# Shaping a helical minibinder for an AbiEii/AbiGii toxin family protein

The starting design is a 65-residue minibinder that lays two helices against its target, a nucleotidyl transferase of the AbiEii/AbiGii toxin family from Bacillota.

Target sequence: MESVLSEKLHTILVRAENNSRSKDYYDIYTILNKQLEKIDFEDLKVAVSLTFRYRQTVISKERAVEIINLIKLDEAIRDRWDRYQKKNPYAKGINFELVIETIYKLINEVM

Starting binder: QNKNKSKKQLIKEKAFELHIAVIRTYYQLVKNPGLSDSEKDALDDFANNFESAYDRFMDKIYALQ

Backbone model:
């Protein structure tokens, strides 16, 4: 679970506005909000560090927040999320602002 | 670093550049107000499949140590 979250966070931060998979945003939101009690945040910090090292990625916390700020304002990603929700009713109650809030919290906890 | 590391790094860099180019083009296409819902759906499916193939490719490259 922690390794799945760490790979999703890595993907979101590295691809930034060039990620077309709304499912990546859905998965990170649902794991953190519907399975929170199953997450060991000390293990998650370690998993994030190992993922970024394995993928040879250097992104500061400040840069990560800037990337999420850009994603938050990206109309194309927002429009893609809306189409994802229309096709996938299980995602219907999750507006994109909630996903963004979840990602900010994750960054603050593990970076 | 040896030549093999440089070649793997070049492959990673070029694959990442290709990924950016494909997804940027996809977003430019889906912005077209003349597209039907079916056309947008086909483009969304293409982009999803491309991203999955890109993930599988990159996973294989990182596993070749």
């Amino acid at each position: 679970m922690e390794s799945v979250l760490s790979e999703k966070l890595h993907t979101i931060l590295v691809r930034a506005e060039n990620n077309s998979r709304s499912k990546d945003y859905y998965d990170i939101y649902t794991i953190l909000n519907k399975q929170l009690e199953k997450i060991d945040f000390e293990d998650l910090k370690v998993a994030v560090s190992l993922t970024f090292r394995y993928r040879q990625t250097v992104i500061s916390k400040e840069r990560a927040v800037e990337i999420i700020n850009l994603i938050k304002l990206d109309e194309a990603i927002r429009d893609r999320w809306d189409r994802y929700q229309k096709k996938n009713p299980y995602a219907k109650g999750i507006n994109f602002e909630l996903v963004i809030e979840t990602i900010y919290k994750l960054i603050n906890e593990v970076m | 670093q040896n030549k093999n590391k440089s070649k793997k790094q070049l492959i990673k860099e070029k694959a990442f550049e290709l990924h950016i180019a494909v997804i940027r083009t996809y977003y430019q296409l889906v912005k077209n107000p003349g597209l039907s819902d079916s056309e947008k759906d086909a483009l969304d499916d293409f982009a999803n499949n491309f991203e999955s193939a890109y993930d599988r490719f990159m996973d294989k490259i990182y596993a070749l140590q």

The binder's first helix runs along the target's loop at Asn18 to Ser20. Its second presents acidic side chains to target Arg15, Arg21, Arg55, Arg80, Arg83 and Lys87. All structures and binding outcomes here are computer predictions, not measurements. Each round mutates the template, meaning the best binder so far, initially the starting design.

## The rim and the basic patches

Problem: Judge the Gln9 to Arg variant: does predicted binding drop?

Solution: Yes, sharply. Gln9, on the first helix, only grazes target Gln56, and arginine finds no stable partner. Binder Lys12 and Arg24 also lose their hydrogen bonds. Extra positive charge may suit this basic surface poorly, though the contacts do not fully explain so large a loss.

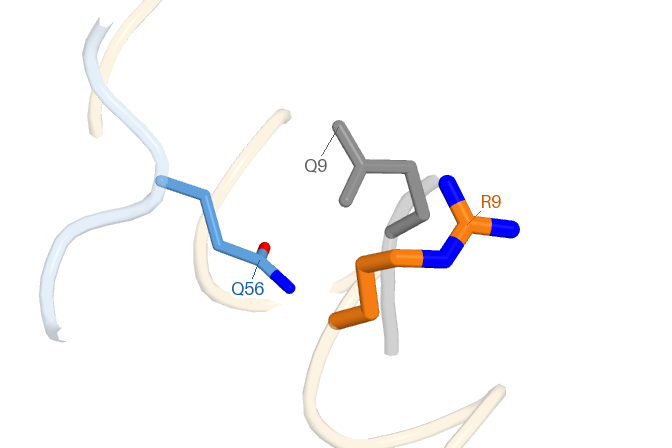
Gln9 to Arg near target Gln56, with the old side chain gray, the new one orange and target residues blue. Dashes in these pictures mark polar contacts in a single prediction; a bond that most other predictions lack is treated as absent in the text.

Problem: How is modelled binding affected by Asp55 to His?

Solution: Very negatively. Asp55, on the second helix, forms salt bridges with target Arg15 and Arg21, and the variant has no reliable docking position. Mostly neutral histidine presumably cannot replace a carboxylate shared by two arginines.

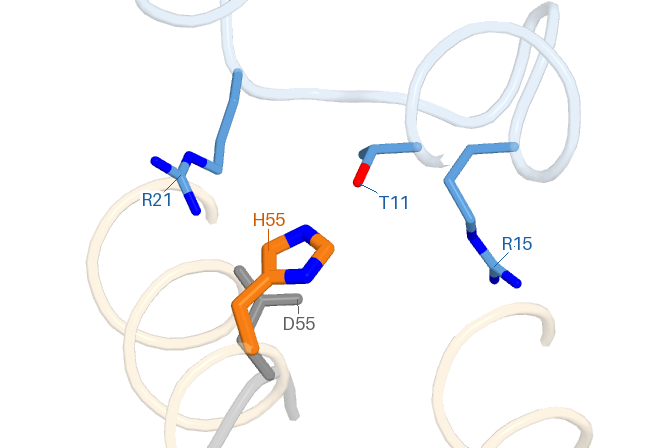
Asp55 to His beside target Thr11, Arg15 and Arg21.

Problem: Predict the consequence of Lys40 to Glu for target engagement.

Solution: Probably much weaker engagement. Lys40, on the second helix, rests against target Arg83, and with glutamate the complex cannot be placed confidently. An acid beside an arginine looks attractive, and the contacts leave this result unexplained.

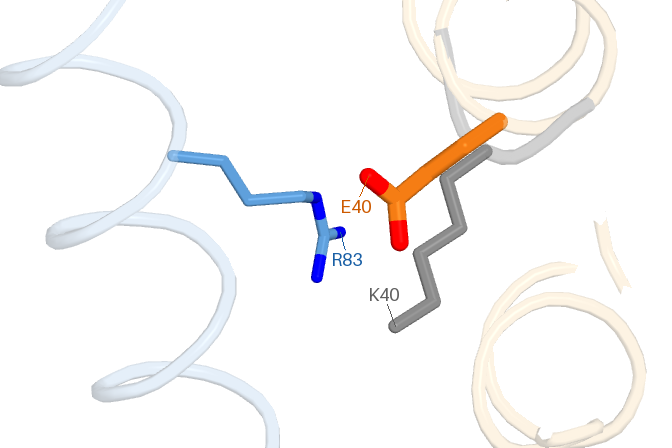
Lys40 to Glu beside target Arg83.

Problem: With Asn48 to His and Met58 to Phe together, does computed binding fall?

Solution: Yes, it falls. On the second helix, Asn48 brushes target Ser20, Arg21 and Arg80, while His48 brushes only Arg80. Phe58 gives up methionine's faint contact with target Arg55. Neither ring gains a firm hold, but this round cannot divide the blame.

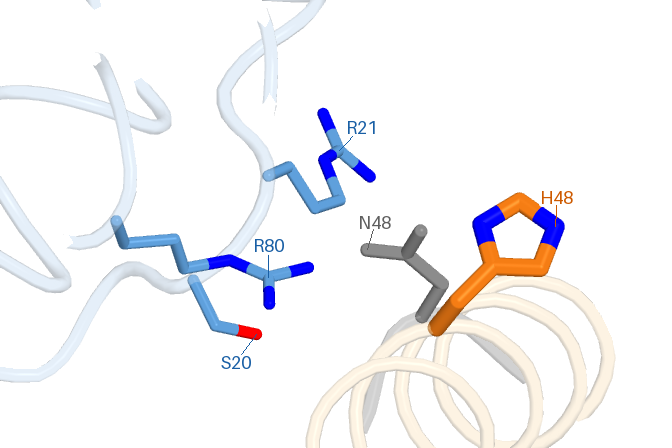
Asn48 to His among target Ser20, Arg21 and Arg80.

Problem: What do Val30 to Gln, Asp41 to Gln and Asp55 to Trp do to predicted binding?

Solution: They weaken it greatly, leaving no dependable pose. Val30 lies at the edge of target Arg83, Asp41 pairs with target Lys87, and Asp55 bridges two arginines. Removing two acids is a plausible cause, especially as replacing Asp55 alone was already costly.

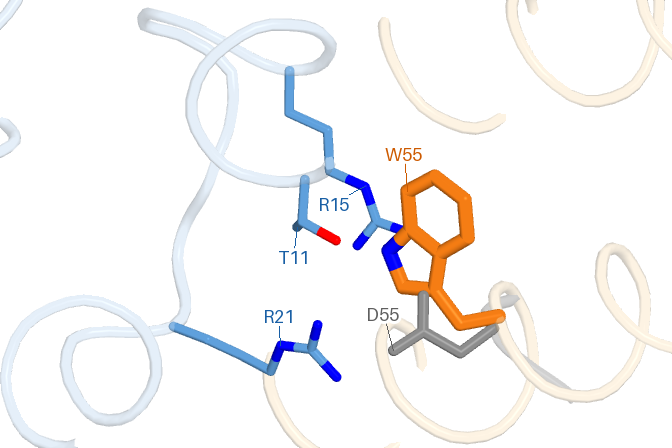
Asp55 to Trp, overlaid on the template's pose near target Arg15 and Arg21.

Problem: What should Asp41 to Asn plus Asp44 to Asn mean for engagement?

Solution: Probably a steep decline, with no convincing complex. Asp41 pairs with target Lys87, and Asp44 with target Arg80 and Arg83. Asparagine keeps their shape without their charge, which suggests that charge matters at one or both positions.

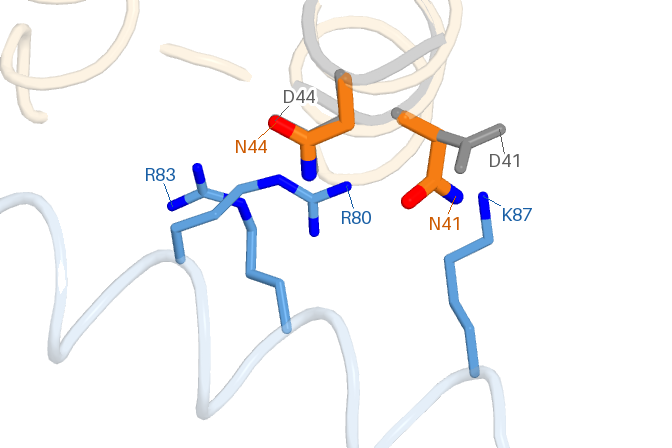
Asp41 to Asn and Asp44 to Asn, overlaid on the template's pose by target Arg80, Arg83 and Lys87.

## Around target Arg55 and the Asn18 loop

Problem: Judge the Tyr62 to Phe variant: does modelled binding drop?

Solution: Yes, it drops. Near the second helix's end, Tyr62 lies against target Tyr54 and Arg55 and hydrogen-bonds to the latter's backbone. Phenylalanine merely skims Arg55, so the hydroxyl probably holds the ring in place.

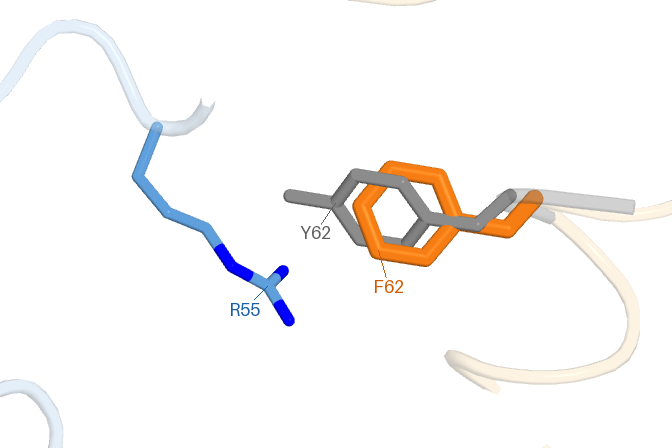
Tyr62 to Phe by target Arg55, with the old binder overlaid on the new pose.

Problem: How is predicted binding affected by Ile20 to Val with Tyr27 to Trp?

Solution: It suffers badly. On the first helix, valine loses isoleucine's light touch on target Asn18. Tryptophan trades tyrosine's backbone hydrogen bond with target Asn19 for one with Glu17, and spreads onto Ile77 and Arg80. Binder Tyr26 loses its bond to target Arg83, while binder Lys40 sits close to that like charge. The larger ring may disturb the fit, but neither mutation is isolated.

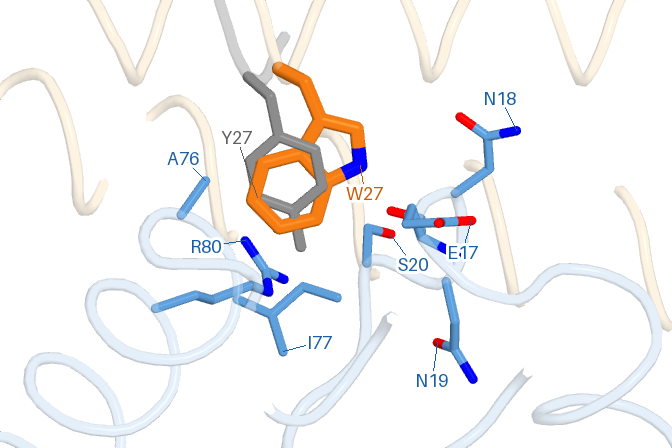
Tyr27 to Trp among target Glu17, Asn19, Ser20, Ala76, Ile77 and Arg80.

Problem: Predict the consequence of Met58 to Phe alone.

Solution: Probably weaker engagement. Both side chains make only glancing contact with target Arg55, so the ring adds bulk without grip. Binder Lys12 and Arg24 lose their hydrogen bonds, but they do so after several unrelated mutations, leaving the cause unclear.

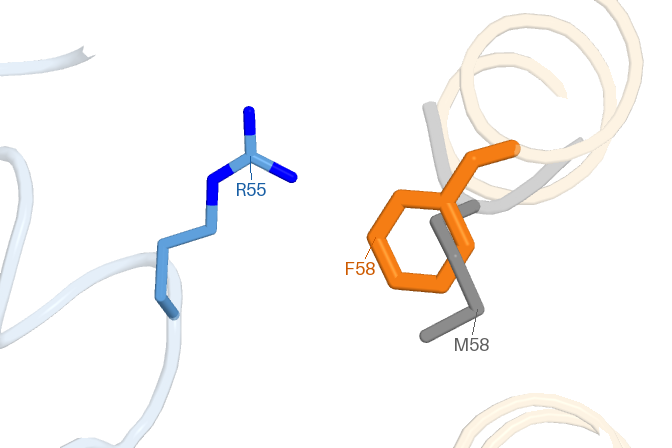
Met58 to Phe beside target Arg55.

Problem: With Tyr27 to Met and Asp55 to Gln, does computed binding decline?

Solution: Yes, steeply, and no trustworthy pose remains. Methionine cannot make tyrosine's side-chain hydrogen bond to the target's Asn19 backbone, and glutamine cannot form salt bridges. Every Asp55 replacement so far accompanies a large loss, so methionine's own effect is unknown.

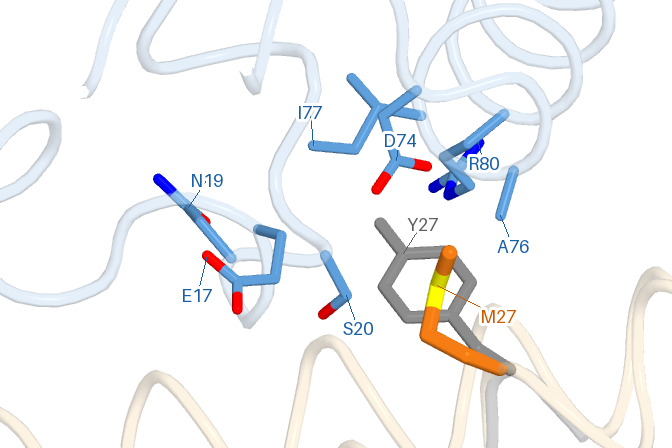
Tyr27 to Met, overlaid on the template's pose near target Asn19, Ser20 and Ala76.

## The center and its flanks

Problem: How does modelled binding respond to His19 to Met plus Glu51 to Ser?

Solution: Positively, and this becomes the template. Met19 keeps histidine's packing against target Arg15 but leaves Asn18. Ser51 surrenders glutamate's salt bridge to target Arg15 and hydrogen bonds to Ser20, yet still touches Arg21. Binder Ile20 now settles against target Asn18. The pair may let the helices seat more comfortably, although the lost polar contacts would not suggest a gain.

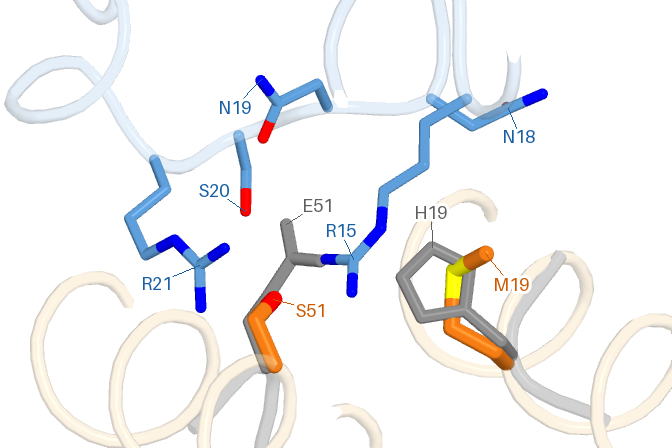
His19 to Met and Glu51 to Ser around target Arg15, Asn18, Ser20 and Arg21.

Problem: What is expected from Asn48 to His alone on this template?

Solution: Probably far weaker engagement, without a settled pose. Asparagine only brushes target Ser20, Arg21 and Arg80, but a ring may be too bulky between them. Light contact does not guarantee room to grow.

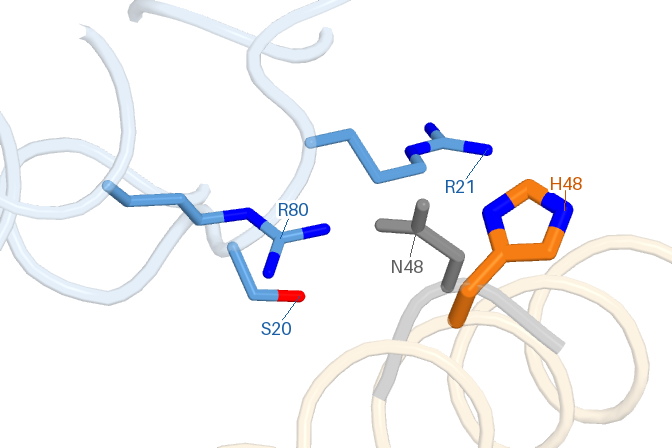
Asn48 to His near target Ser20, Arg21 and Arg80.

Problem: Judge the Asp44 to Ala variant: does predicted binding drop?

Solution: Yes, drastically, and the docking becomes uncertain. Alanine cannot reproduce the salt bridges to target Arg80 and Arg83. Together with the earlier asparagine pair, this points to a need for the carboxylate at position 44.

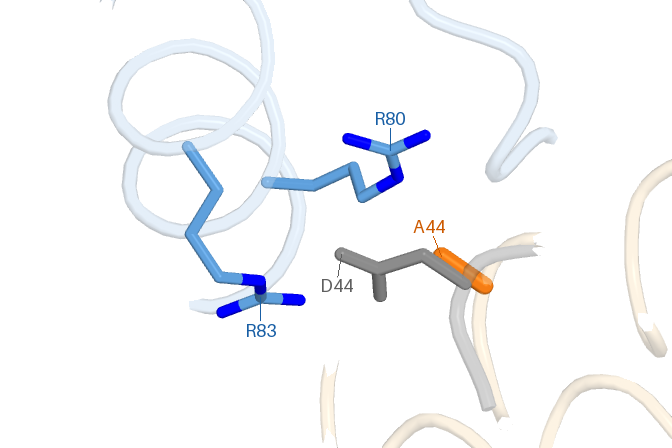
Asp44 to Ala, overlaid on the template's pose by target Arg80 and Arg83.

Problem: How is computed binding affected by Phe16 to Leu, Tyr54 to Phe and Asp59 to Asn?

Solution: Very negatively, with no reliable complex. In the template, binder Phe16 covers target Val14, binder Tyr54 leans on target Arg15, and binder Asp59 pairs with target Arg55. These conservative-looking mutations remove a ring, a hydroxyl and a charge, and any could be responsible.

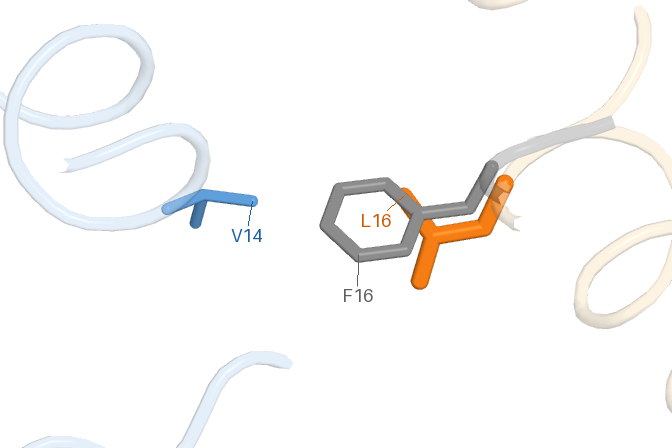
Phe16 to Leu, overlaid on the template's pose by target Val14.

Problem: Predict the consequence of Lys12 to Ala, Met19 to Val and Met58 to Gly.

Solution: Probably much weaker engagement, again without a credible pose. Lys12 hydrogen-bonds to target Gln56, Met19 lies along target Arg15, and Met58 skims target Arg55. All three replacements are shorter, and glycine and valine may also destabilize the helices.

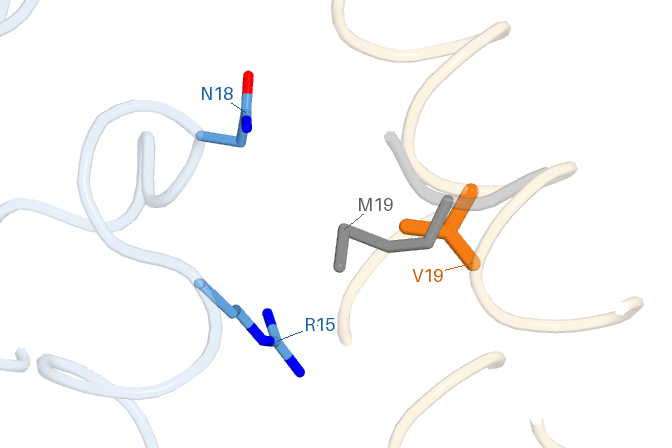
Met19 to Val, overlaid on the template's pose near target Arg15 and Asn18.

## Along the Asn18 loop and its neighboring arginines

Problem: With Ile20 to Val alone, does modelled binding drop?

Solution: No, it climbs, and the mutation joins the template. Valine still nestles against target Asn18, while binder Tyr27 moves its hydrogen bond from the target's Asn19 backbone to that of Glu17. One less carbon may ease the loop's fit. This casts suspicion on tryptophan in the earlier pairing, although that template differed.

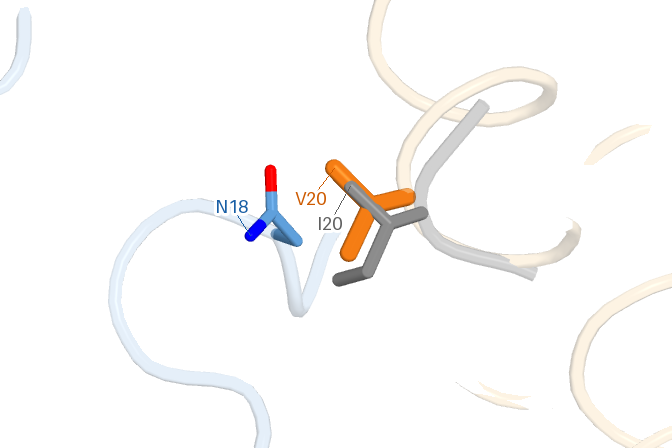
Ile20 to Val against target Asn18.

Problem: How is predicted binding affected by Arg24 to Gln with Leu29 to Met?

Solution: It falls a long way. On the first helix, Gln24 touches target Asn19 in place of arginine's hydrogen bond to Asn18, and binder Tyr27 loses its bond to target Glu17. Position 29 has no lasting target contact either way. A looser hold on the loop may outweigh the salt bridge gained between binder Asp45 and target Lys87.

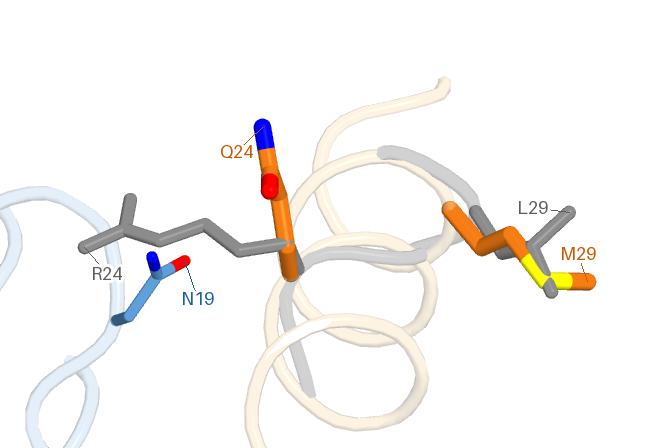
Arg24 to Gln and Leu29 to Met near target Asn19, with the old binder overlaid on the new pose.

Problem: What should Arg24 to Gln, Tyr27 to Lys and Asn48 to Asp do to engagement?

Solution: Probably strengthen it, and all three enter the template. Here Gln24 keeps the hydrogen bond to target Asn18, so its behavior seems to depend on its neighbors. Lys27 retains contact with target Glu17 and Ala76 and adds a salt bridge to Asp74. Asp48, as compact as asparagine, pairs with target Arg80. Binder Ser51 and Ser52 gain hydrogen bonds to target Arg15 and Arg21, respectively. Better charge matching is a plausible explanation, with the credit undivided.

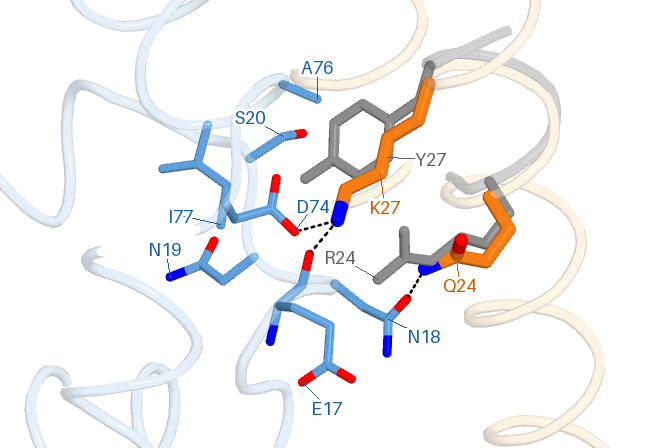
Tyr27 to Lys and Arg24 to Gln by target Glu17, Asn18, Asp74 and Ala76.

Problem: Judge Lys12 to Ile with Ser51 to Leu: does computed binding drop?

Solution: No, it holds about steady, and the template stays. Ile12 abandons the hydrogen bond to target Gln56. Leu51 packs against target Arg15 and Arg21 but loses the backbone hydrogen bond to Arg15. Both positions may be tolerant, or their effects may cancel.

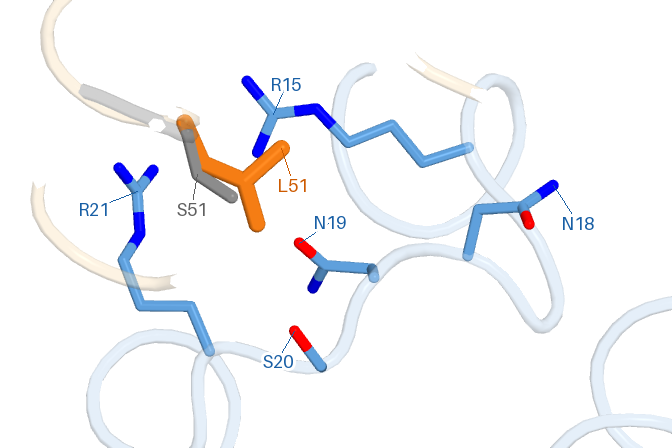
Ser51 to Leu near target Arg15, Ser20 and Arg21.

## What the target wants

The best design carries His19 to Met, Ile20 to Val, Arg24 to Gln, Tyr27 to Lys, Asn48 to Asp and Glu51 to Ser. It is predicted to bind far better than the start, with a confidently modelled interface.

Final binder: QNKNKSKKQLIKEKAFELMVAVIQTYKQLVKNPGLSDSEKDALDDFADNFSSAYDRFMDKIYALQ

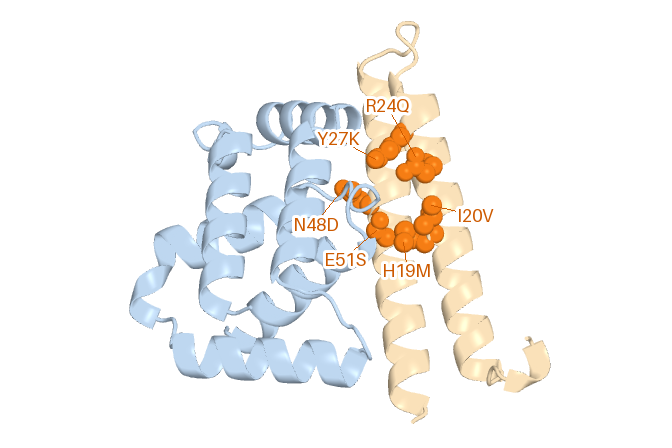
The final complex, with the target pale blue, the binder pale orange and side chains that differ from the start as orange spheres.

The predictions favor aspartates facing the target's arginines, above all binder Asp44 against Arg80 and Arg83, and binder Asp55 against Arg15 and Arg21. Binder Asp48 and Asp59 extend this pattern, though neither is tested alone. Binder Tyr62 appears to need its hydroxyl for the target's Arg55 backbone.

Along the target's Asn18 loop, the models prefer a compact hydrophobic residue at binder position 20. As parts of combinations, they also favor methionine at 19, a hydrogen-bonding residue at 24, a lysine at 27 that reaches target Asp74, and an uncharged residue at 51.

They disfavor neutralizing Asp44 or Asp55, placing histidine at 48 or phenylalanine at 58, and putting arginine at 9. Glutamate at 40 also fares poorly, so negative charge seems useful only where it is well placed.